# Editing a minibinder against an ArnR1-like protein

A tryptophan near the end of the chain is the bulkiest residue of a mostly helical site on the target, an ArnR1-like winged helix-turn-helix domain-containing protein from Methanocella arvoryzae.

Target sequence: MKNLDKAIAGKLRAYGDIIYHSMIRSQARRKILLDLKRNGPGNTTDLSTRTGYHYSNTRGALVGNGEKYDSELSLVTTGLANADPGTKEIIYSLTPTGEEVANIVEQIWDN

Starting minibinder, 88 residues: MSVRERLRRALERQDRRLDRLERNPEAFEDDERDFLRDAFRYLRALLDNVDRMSADEARDLFRQAMKVLDEFDRVADEVEERLRRRRR

Predicted structure:
Amino acid sequence: MKNLDKAIAGKLRAYGDIIYHSMIRSQARRKILLDLKRNGPGNTTDLSTRTGYHYSNTRGALVGNGEKYDSELSLVTTGLANADPGTKEIIYSLTPTGEEVANIVEQIWDN
Amino acid sequence: MSVRERLRRALERQDRRLDRLERNPEAFEDDERDFLRDAFRYLRALLDNVDRMSADEARDLFRQAMKVLDEFDRVADEVEERLRRRRR
């Protein structure tokens, strides 16, 4: 196993519950989270286009969809992303916690 | 045997198990292969970094590790049963 960055290794415990409940169980949530880190804020359509996930799965990762994407594990509900109301569409962006979790996710799964 | 050593041995066993399953990729469905790989990477990261943690932090992470290992085993069992059925 590759060694984690020392700055991130100390944070594994602090974010362990989020990583266990939300990140391990869904590649879509991880990939949408990483897209927000790498390419910045966007609405659901932007994120769907940038990641290649279908709109429904993208929305499921962001806020849940009443089917396979539990809203309690979503990026917004777990505090990893902000949902800013715009004039026409909601714009999602990373919270400070979301930035740190994205760094951990990137080093564990996308390095 | 310590909890850390039990986890290390479990990961060694599951590593060999995953290697065997990946030589028979037709047995995987949906996202099973990706899940098994992703779960293993998480468990390995925990084990490799446990020495940087307090005793309380390590205990909490071992609880999480055991849950992830249980899920790994459940998915791997399903893949192995499917492989066994196909070879009949």

Every structure, gain, loss and neutral result here is a computational estimate, not a measurement. Each variant is made from the best design so far, called the parent, and compared with it. Edited residues always belong to the binder. The starting design has no reliably predicted position on the target.

1. Would you keep the Asp34→Glu + Asp38→Leu variant or drop it? Drop it; predicted binding suffers. Both edits lie in binder helix 2, where one lengthens an acidic side chain and the other replaces an acid with a branched hydrocarbon. Neither parent nor variant can be placed reliably on the target, so contacts cannot explain the decline.

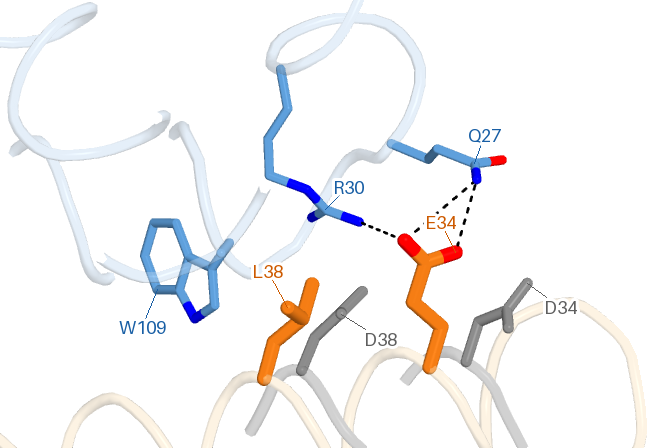
Asp38→Leu and Asp34→Glu are shown with old side chains in gray, new ones in orange, and target Gln27, Arg30 and Trp109 in blue. Throughout, dashed lines are the polar contacts of just the one model drawn; a bond that most other predictions lack is treated as absent in the text.

2. True or false: Tyr42→Phe + Gln64→Glu makes the design a weaker binder? True, it is predicted to become weaker, and the parent stays. Position 42 in helix 2 loses a hydroxyl, and position 64 in helix 3 gains a negative charge. The binding geometry remains uncertain, and neither edit can be singled out.

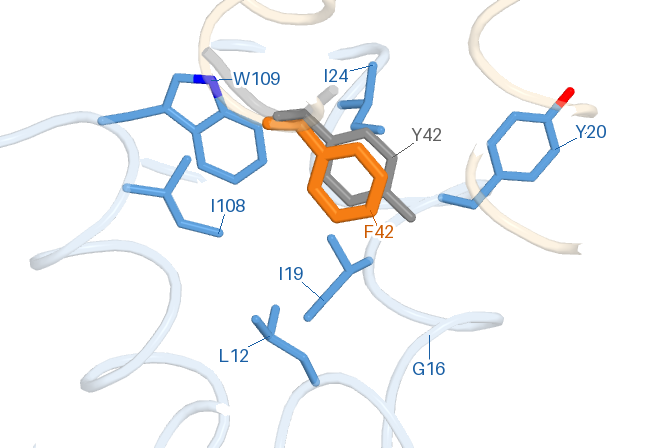
Tyr42→Phe is shown among target residues including Ile19, Ile24, Ile108 and Trp109.

3. Asp38→Gly + Gln64→Met: keep or toss? Keep; predicted binding improves greatly, and this variant becomes the parent. The binder now takes up a well-defined position. In helix 2, the Gly38 backbone hydrogen-bonds to target Trp109, while in helix 3, Met64 rests against target Tyr20. Removing a side chain may let helix 2 approach the tryptophan, and flexible, nonpolar methionine suits an aromatic face. The gain belongs to the pair.

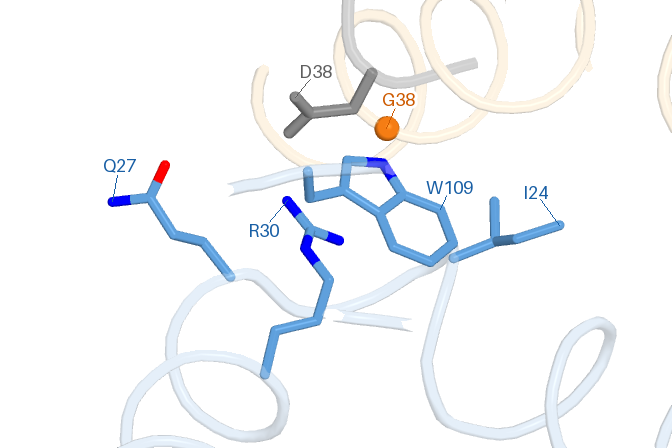
Asp38→Gly is shown with target Ile24, Gln27, Arg30 and Trp109.

4. Does Asp56→Tyr + Leu61→Phe compromise recognition of the target? Yes, modelled recognition is severely compromised, so both edits are dropped. In the parent's helix 3, Asp56 only grazes target Arg13, while Leu61 nestles against target Leu12 and Arg13. With two aromatic rings in their place, the binder loses its defined position. Crowding where the leucine fits is one plausible cause.

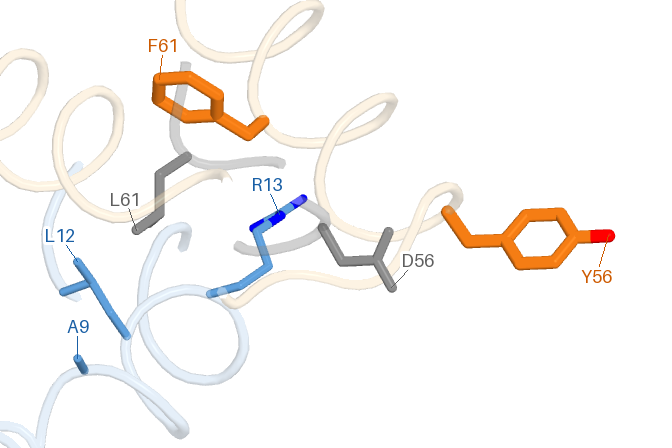
Leu61→Phe and Asp56→Tyr appear with target Ala9, Leu12 and Arg13.

5. Does the Leu43→Phe + Asp60→Ala variant bind more tightly or more loosely than the parent? More loosely, by prediction, and it is set aside. Position 43 in helix 2 makes no lasting target contact with either side chain. Asp60 in helix 3 forms a salt bridge with target Arg13, which alanine cannot do. Binder Glu57 also loses its contact with target Ala9 and its hydrogen bond to the target Gly10 backbone, suggesting that the bridge helps steady this stretch of helix.

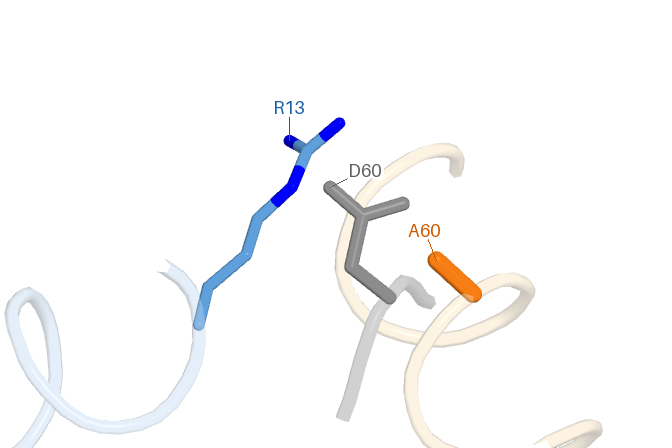
Asp60→Ala is shown beside target Arg13.

6. What does Phe35→Met + Lys67→Glu do to the strength of the complex? It greatly weakens the modelled complex, and the parent stays. Phe35 in helix 2 lies against target Ile24 and Arg25, whereas Lys67 in helix 3 only brushes target Tyr20. The variant has no dependable placement. Losing the broad phenyl surface is a plausible cause, though this pair does not separate it from the charge reversal.

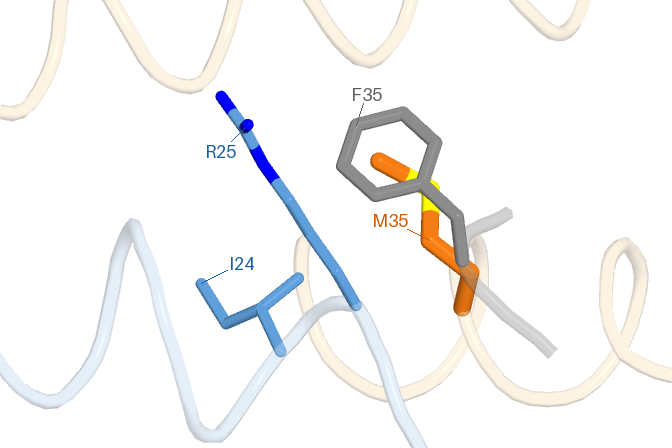
Phe35→Met is shown with target Ile24 and Arg25.

7. Would you keep the Arg44→Ser + Met64→Ser variant or drop it? Drop it; predicted binding suffers badly. In the parent, Arg44 in helix 2 meets target Met1, and Met64 leans on target Tyr20. With serine at both positions, the binder no longer settles into a clear arrangement. A short, polar side chain probably cannot cover the tyrosine ring as methionine does, although losing the arginine may also count.

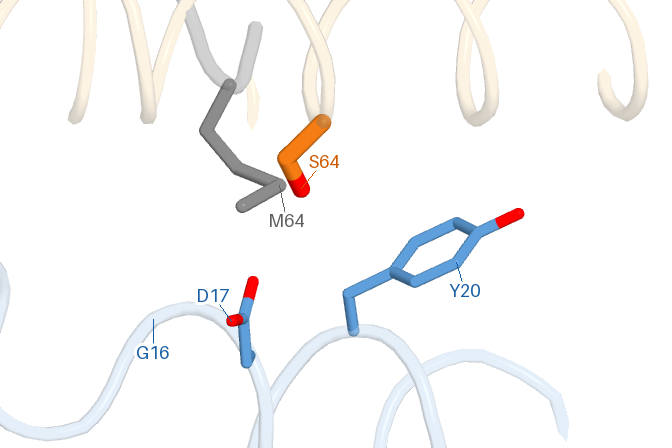
Met64→Ser appears with target Gly16, Asp17 and Tyr20.

8. True or false: Arg41→Gln + Arg63→Glu makes the design a weaker binder? False, it is predicted to become stronger, and both edits carry forward. Gln41 in helix 2 stays against target Trp109 but gives up the arginine's hydrogen bond to the target Ile108 backbone. Position 63 in helix 3 has no persistent target contact before or after. Elsewhere, binder Asp31 gains contact with target Lys68. The contacts do not clearly explain the gain; a less positive binder may suit a site with several arginines and lysines.

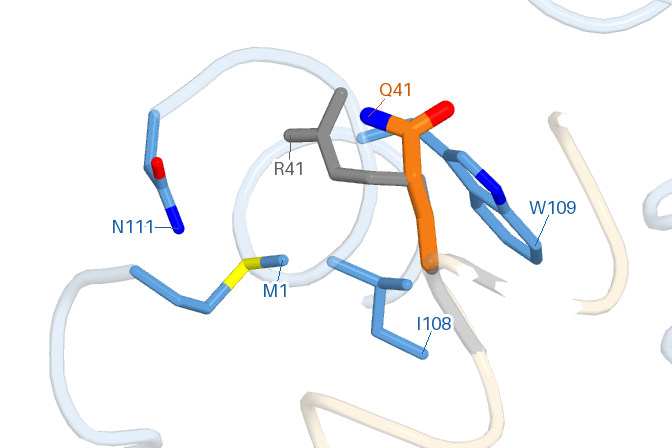
Arg41→Gln is shown with target Met1, Ile108, Trp109 and Asn111.

9. Arg44→Ser + Glu71→Gln: keep or toss? Toss; computed binding worsens. Position 44 loses only a glancing contact with target Met1. Glu71 in helix 3 makes a hydrogen bond to target Tyr20 and a salt bridge with target Arg25, and neutral glutamine retains neither, merely skimming the tyrosine. Those losses probably outweigh a closer contact between binder Lys67 and target Tyr20.

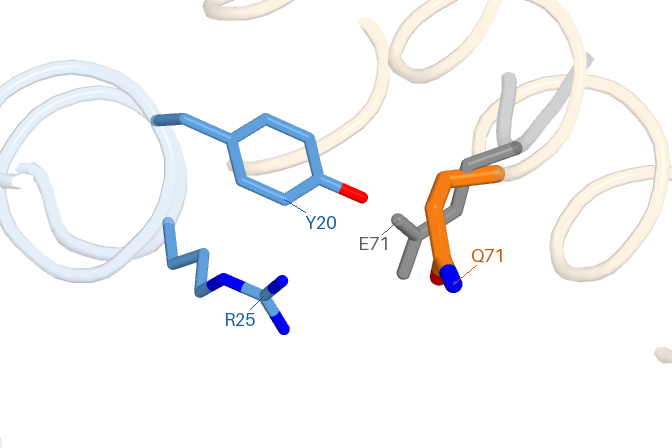
Glu71→Gln is shown with target Tyr20 and Arg25.

10. Does Phe35→Trp + Glu57→Trp compromise recognition of the target? Yes, predicted recognition falls sharply, and the parent stays. Trp35 meets target Ile24 and Arg25, as phenylalanine does. In helix 3, Glu57 lies along target Ala9 and Arg13 and hydrogen-bonds to the target Gly10 backbone. Trp57 touches Gly10 and Arg13 but lacks that bond, and binder Leu61 loses contact with target Ala9. Bulk seems a poor substitute for a hydrogen-bond acceptor here, though Trp35 may carry its own cost.

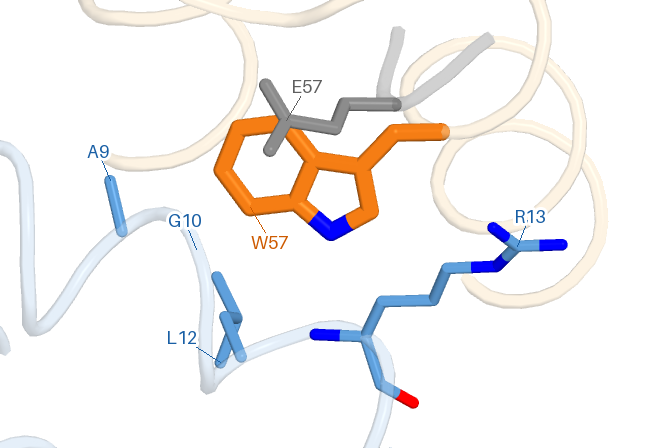
Glu57→Trp appears with target Ala9, Gly10, Leu12 and Arg13.

11. Does the Asp56→Glu + Glu71→Asn variant bind more tightly or more loosely than the parent? Neither; it is predicted to bind about as well, and the parent is retained. The longer Glu56 turns a marginal contact with target Arg13 into a salt bridge. Asn71 keeps the hydrogen bond to target Tyr20 but loses the bridge to target Arg25. One bridge may compensate for the other, or both changes may matter little.

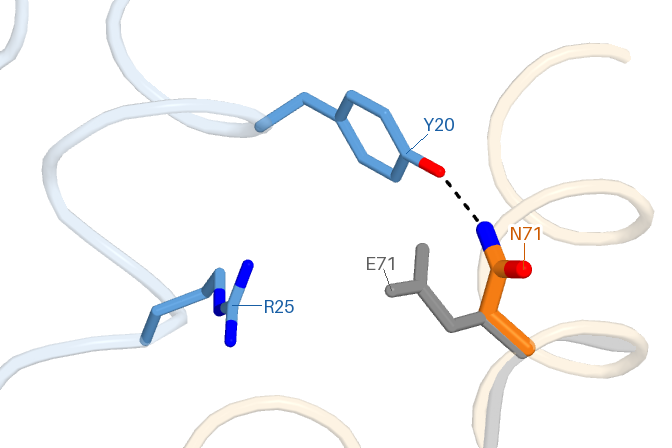
Glu71→Asn is shown with target Tyr20 and Arg25.

12. What does Asp56→Phe + Leu61→Phe do to the strength of the complex? It weakens the predicted complex greatly, so the variant is dropped. Phe56, like aspartate, hardly reaches target Arg13. Leu61 fits against target Ala9, Leu12 and Arg13, but Phe61 keeps only Leu12. Hydrogen bonds from binder Arg52 and Glu57 to the target backbone, at Leu4 and Gly10 respectively, also disappear. Together with variant 4, this suggests that a ring at 61 disturbs the fit, although both variants also put one at 56.

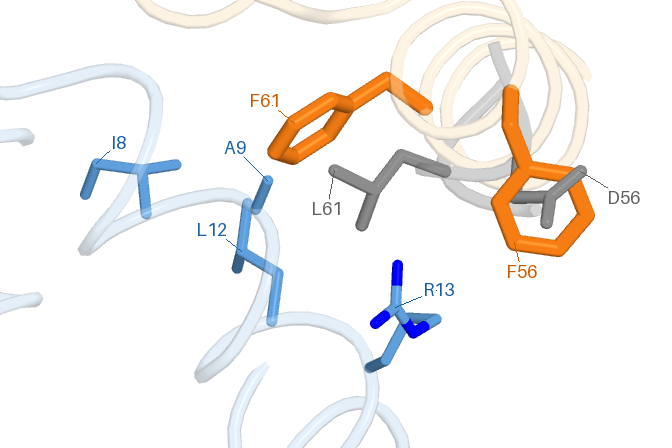
Leu61→Phe and Asp56→Phe appear with target Ile8, Ala9, Leu12 and Arg13.

13. Would you keep the Tyr42→Val + Glu57→Asn variant or drop it? Drop it; predicted binding suffers heavily, and the binder's placement becomes uncertain. Tyr42 spans a hydrophobic patch of target Ile19, Ile24, Ile108 and Trp109, which valine is probably too small to cover. Asparagine may likewise be too short to preserve Glu57's hydrogen bond to the target Gly10 backbone. Either loss could contribute.

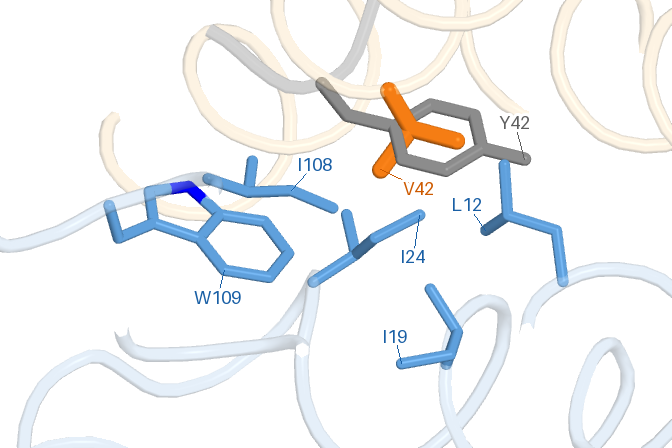
Tyr42→Val is shown with target Leu12, Ile19, Ile24, Ile108 and Trp109.

14. True or false: Ala39→Asp + Ala45→Asp makes the design a weaker binder? True, it is predicted to become far weaker, and the parent stays. In helix 2, Ala39 lightly touches target Ile24, and Ala45 sits against target Ile108. The variant cannot be positioned with confidence. Carboxylates are costly to remove from water, and these isoleucines offer no polar partner in return, which probably explains the loss.

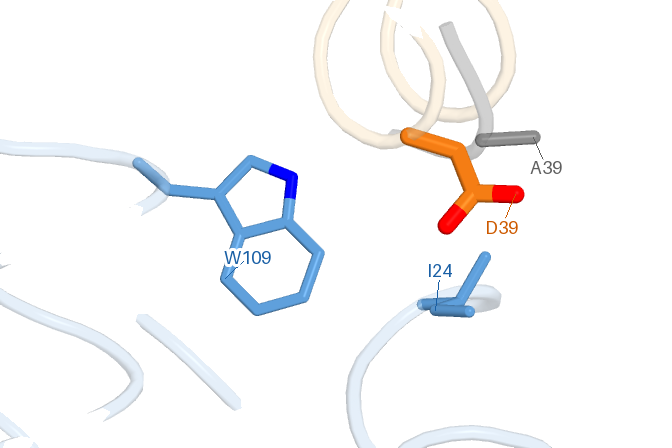
Ala39→Asp is shown with target Ile24 and Trp109, with the variant superimposed on the parent's pose.

15. Asp30→Gly + Val68→Ile: keep or toss? Keep; computed binding improves, making this the parent. In helix 3, Ile68 retains valine's contact with target Tyr20 and also reaches target Ile24. In a binder loop, Asp30 has no regular target partner, while Gly30 just brushes target Lys68. Neighbouring binder Asp31 loses its contact and salt bridge with that lysine. Extra nonpolar contact may outweigh this loss, though glycine's backbone freedom could also help.

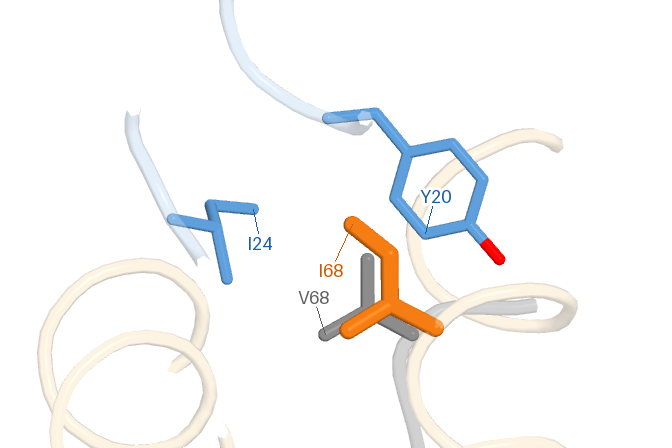
Val68→Ile is shown with target Tyr20 and Ile24.

16. Does Ala45→Val + Glu71→Gln compromise recognition of the target? Yes, modelled recognition is compromised, and neither edit is kept. Val45 adds target Leu4 to its contact with target Ile108, and binder Gln41 gains a hydrogen bond to the Ile108 backbone. Gln71, however, again loses the bonds to target Tyr20 and Arg25, leaving only faint contacts. The resemblance to variant 9 points to Gln71, without showing that valine is harmless.

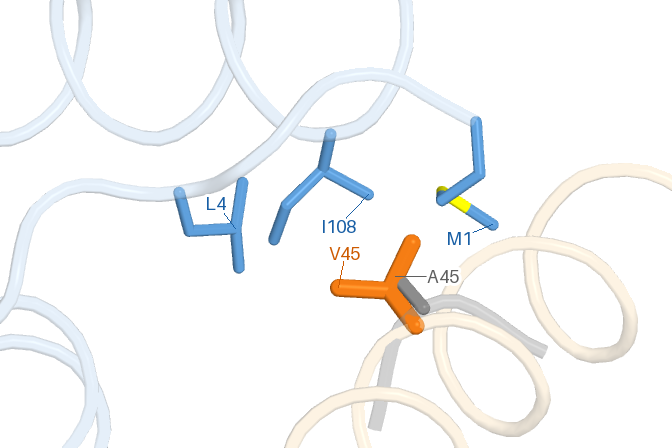
Ala45→Val appears with target Met1, Leu4 and Ile108.

17. Does the Val3→Ala + Arg52→Glu variant bind more tightly or more loosely than the parent? It is expected to bind more loosely and is set aside. Position 3 in helix 1 has no consistent target contact in either form. Arg52 in helix 2 lies against target Asn3 and hydrogen-bonds to the target Leu4 backbone, whereas Glu52 only grazes target Lys6. Glutamate cannot replace arginine as a hydrogen-bond donor, and a new contact between binder Asn49 and target Asn3 apparently does not compensate.

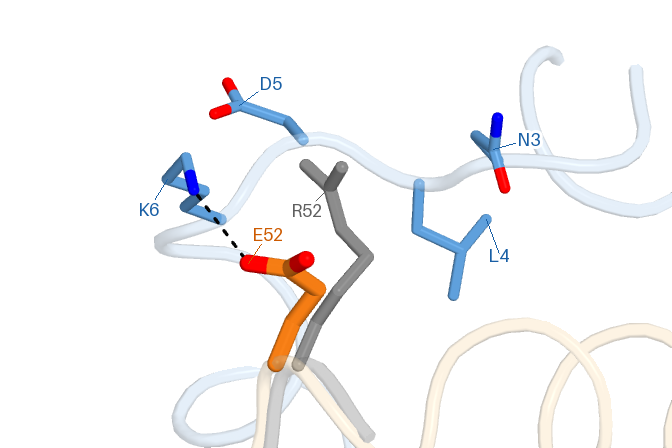
Arg52→Glu is shown with target Asn3, Leu4, Asp5 and Lys6.

18. What does Arg33→Gln + Lys67→Glu do to the strength of the complex? It strengthens the predicted complex, and both edits are kept. Position 33 in helix 2 still lacks a stable target contact, and position 67 still only skims target Tyr20. The gains lie elsewhere: binder Gln41 hydrogen-bonds to target Trp109, binder Met53 meets target Ala9, and binder Met64 reaches target Gly16. Reduced positive charge may again help indirectly. Since Glu67 is tolerated here, Phe35→Met looks the likelier cause of the loss in variant 6.

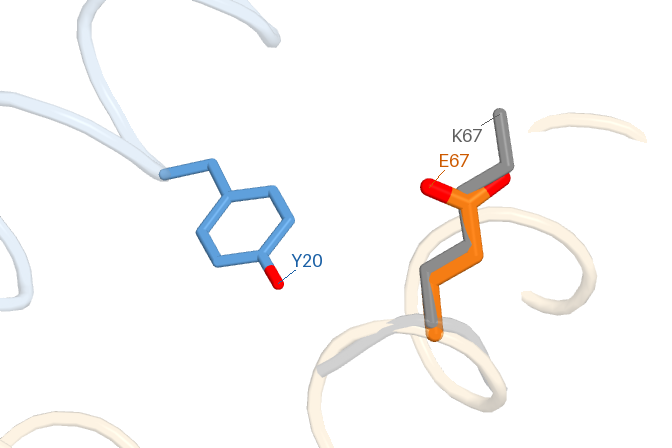
Lys67→Glu is shown beside target Tyr20.

Variant 18 is the best design overall, with far better predicted binding than the start and a confidently modelled interface. It carries Asp30→Gly + Arg33→Gln + Asp38→Gly + Arg41→Gln + Arg63→Glu + Gln64→Met + Lys67→Glu + Val68→Ile.

Final sequence: MSVRERLRRALERQDRRLDRLERNPEAFEGDEQDFLRGAFQYLRALLDNVDRMSADEARDLFEMAMEILDEFDRVADEVEERLRRRRR

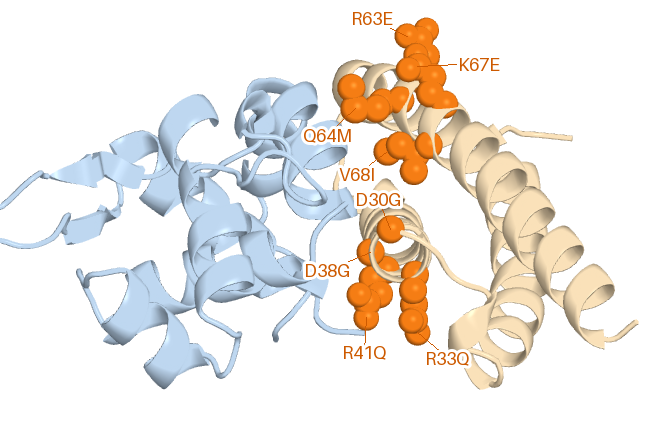
The whole final complex shows the target in pale blue and the binder in pale orange, with side chains that differ from the start as orange spheres.

The predictions favor a binder that presents a closely fitted, largely nonpolar face on helices 2 and 3. On helix 2, aromatic Phe35 covers target Ile24 and Arg25, and Tyr42 spans the isoleucines beside target Trp109. Tiny Gly38 and polar Gln41 hydrogen-bond to that tryptophan, while small, nonpolar Ala45 meets target Ile108. On helix 3, hydrophobic Met64 and Ile68 lie against target Tyr20.

Around this face, the predictions favor polar anchors: a donor, Arg52, for the target Leu4 backbone; an acceptor, Glu57, for the target Gly10 backbone; acidic Asp60 for target Arg13; and Glu71 for target Tyr20 and Arg25, with Asn71 tolerated alongside Glu56. They also lean toward less positive charge at binder positions 33, 41, 63 and 67. They disfavor aromatic rings at 56, 57 and 61, acids at 39, 45 and 52, glutamine at 71, and smaller side chains at 35, 42 and 64. Because every variant pairs two edits, each single-position preference remains an inference.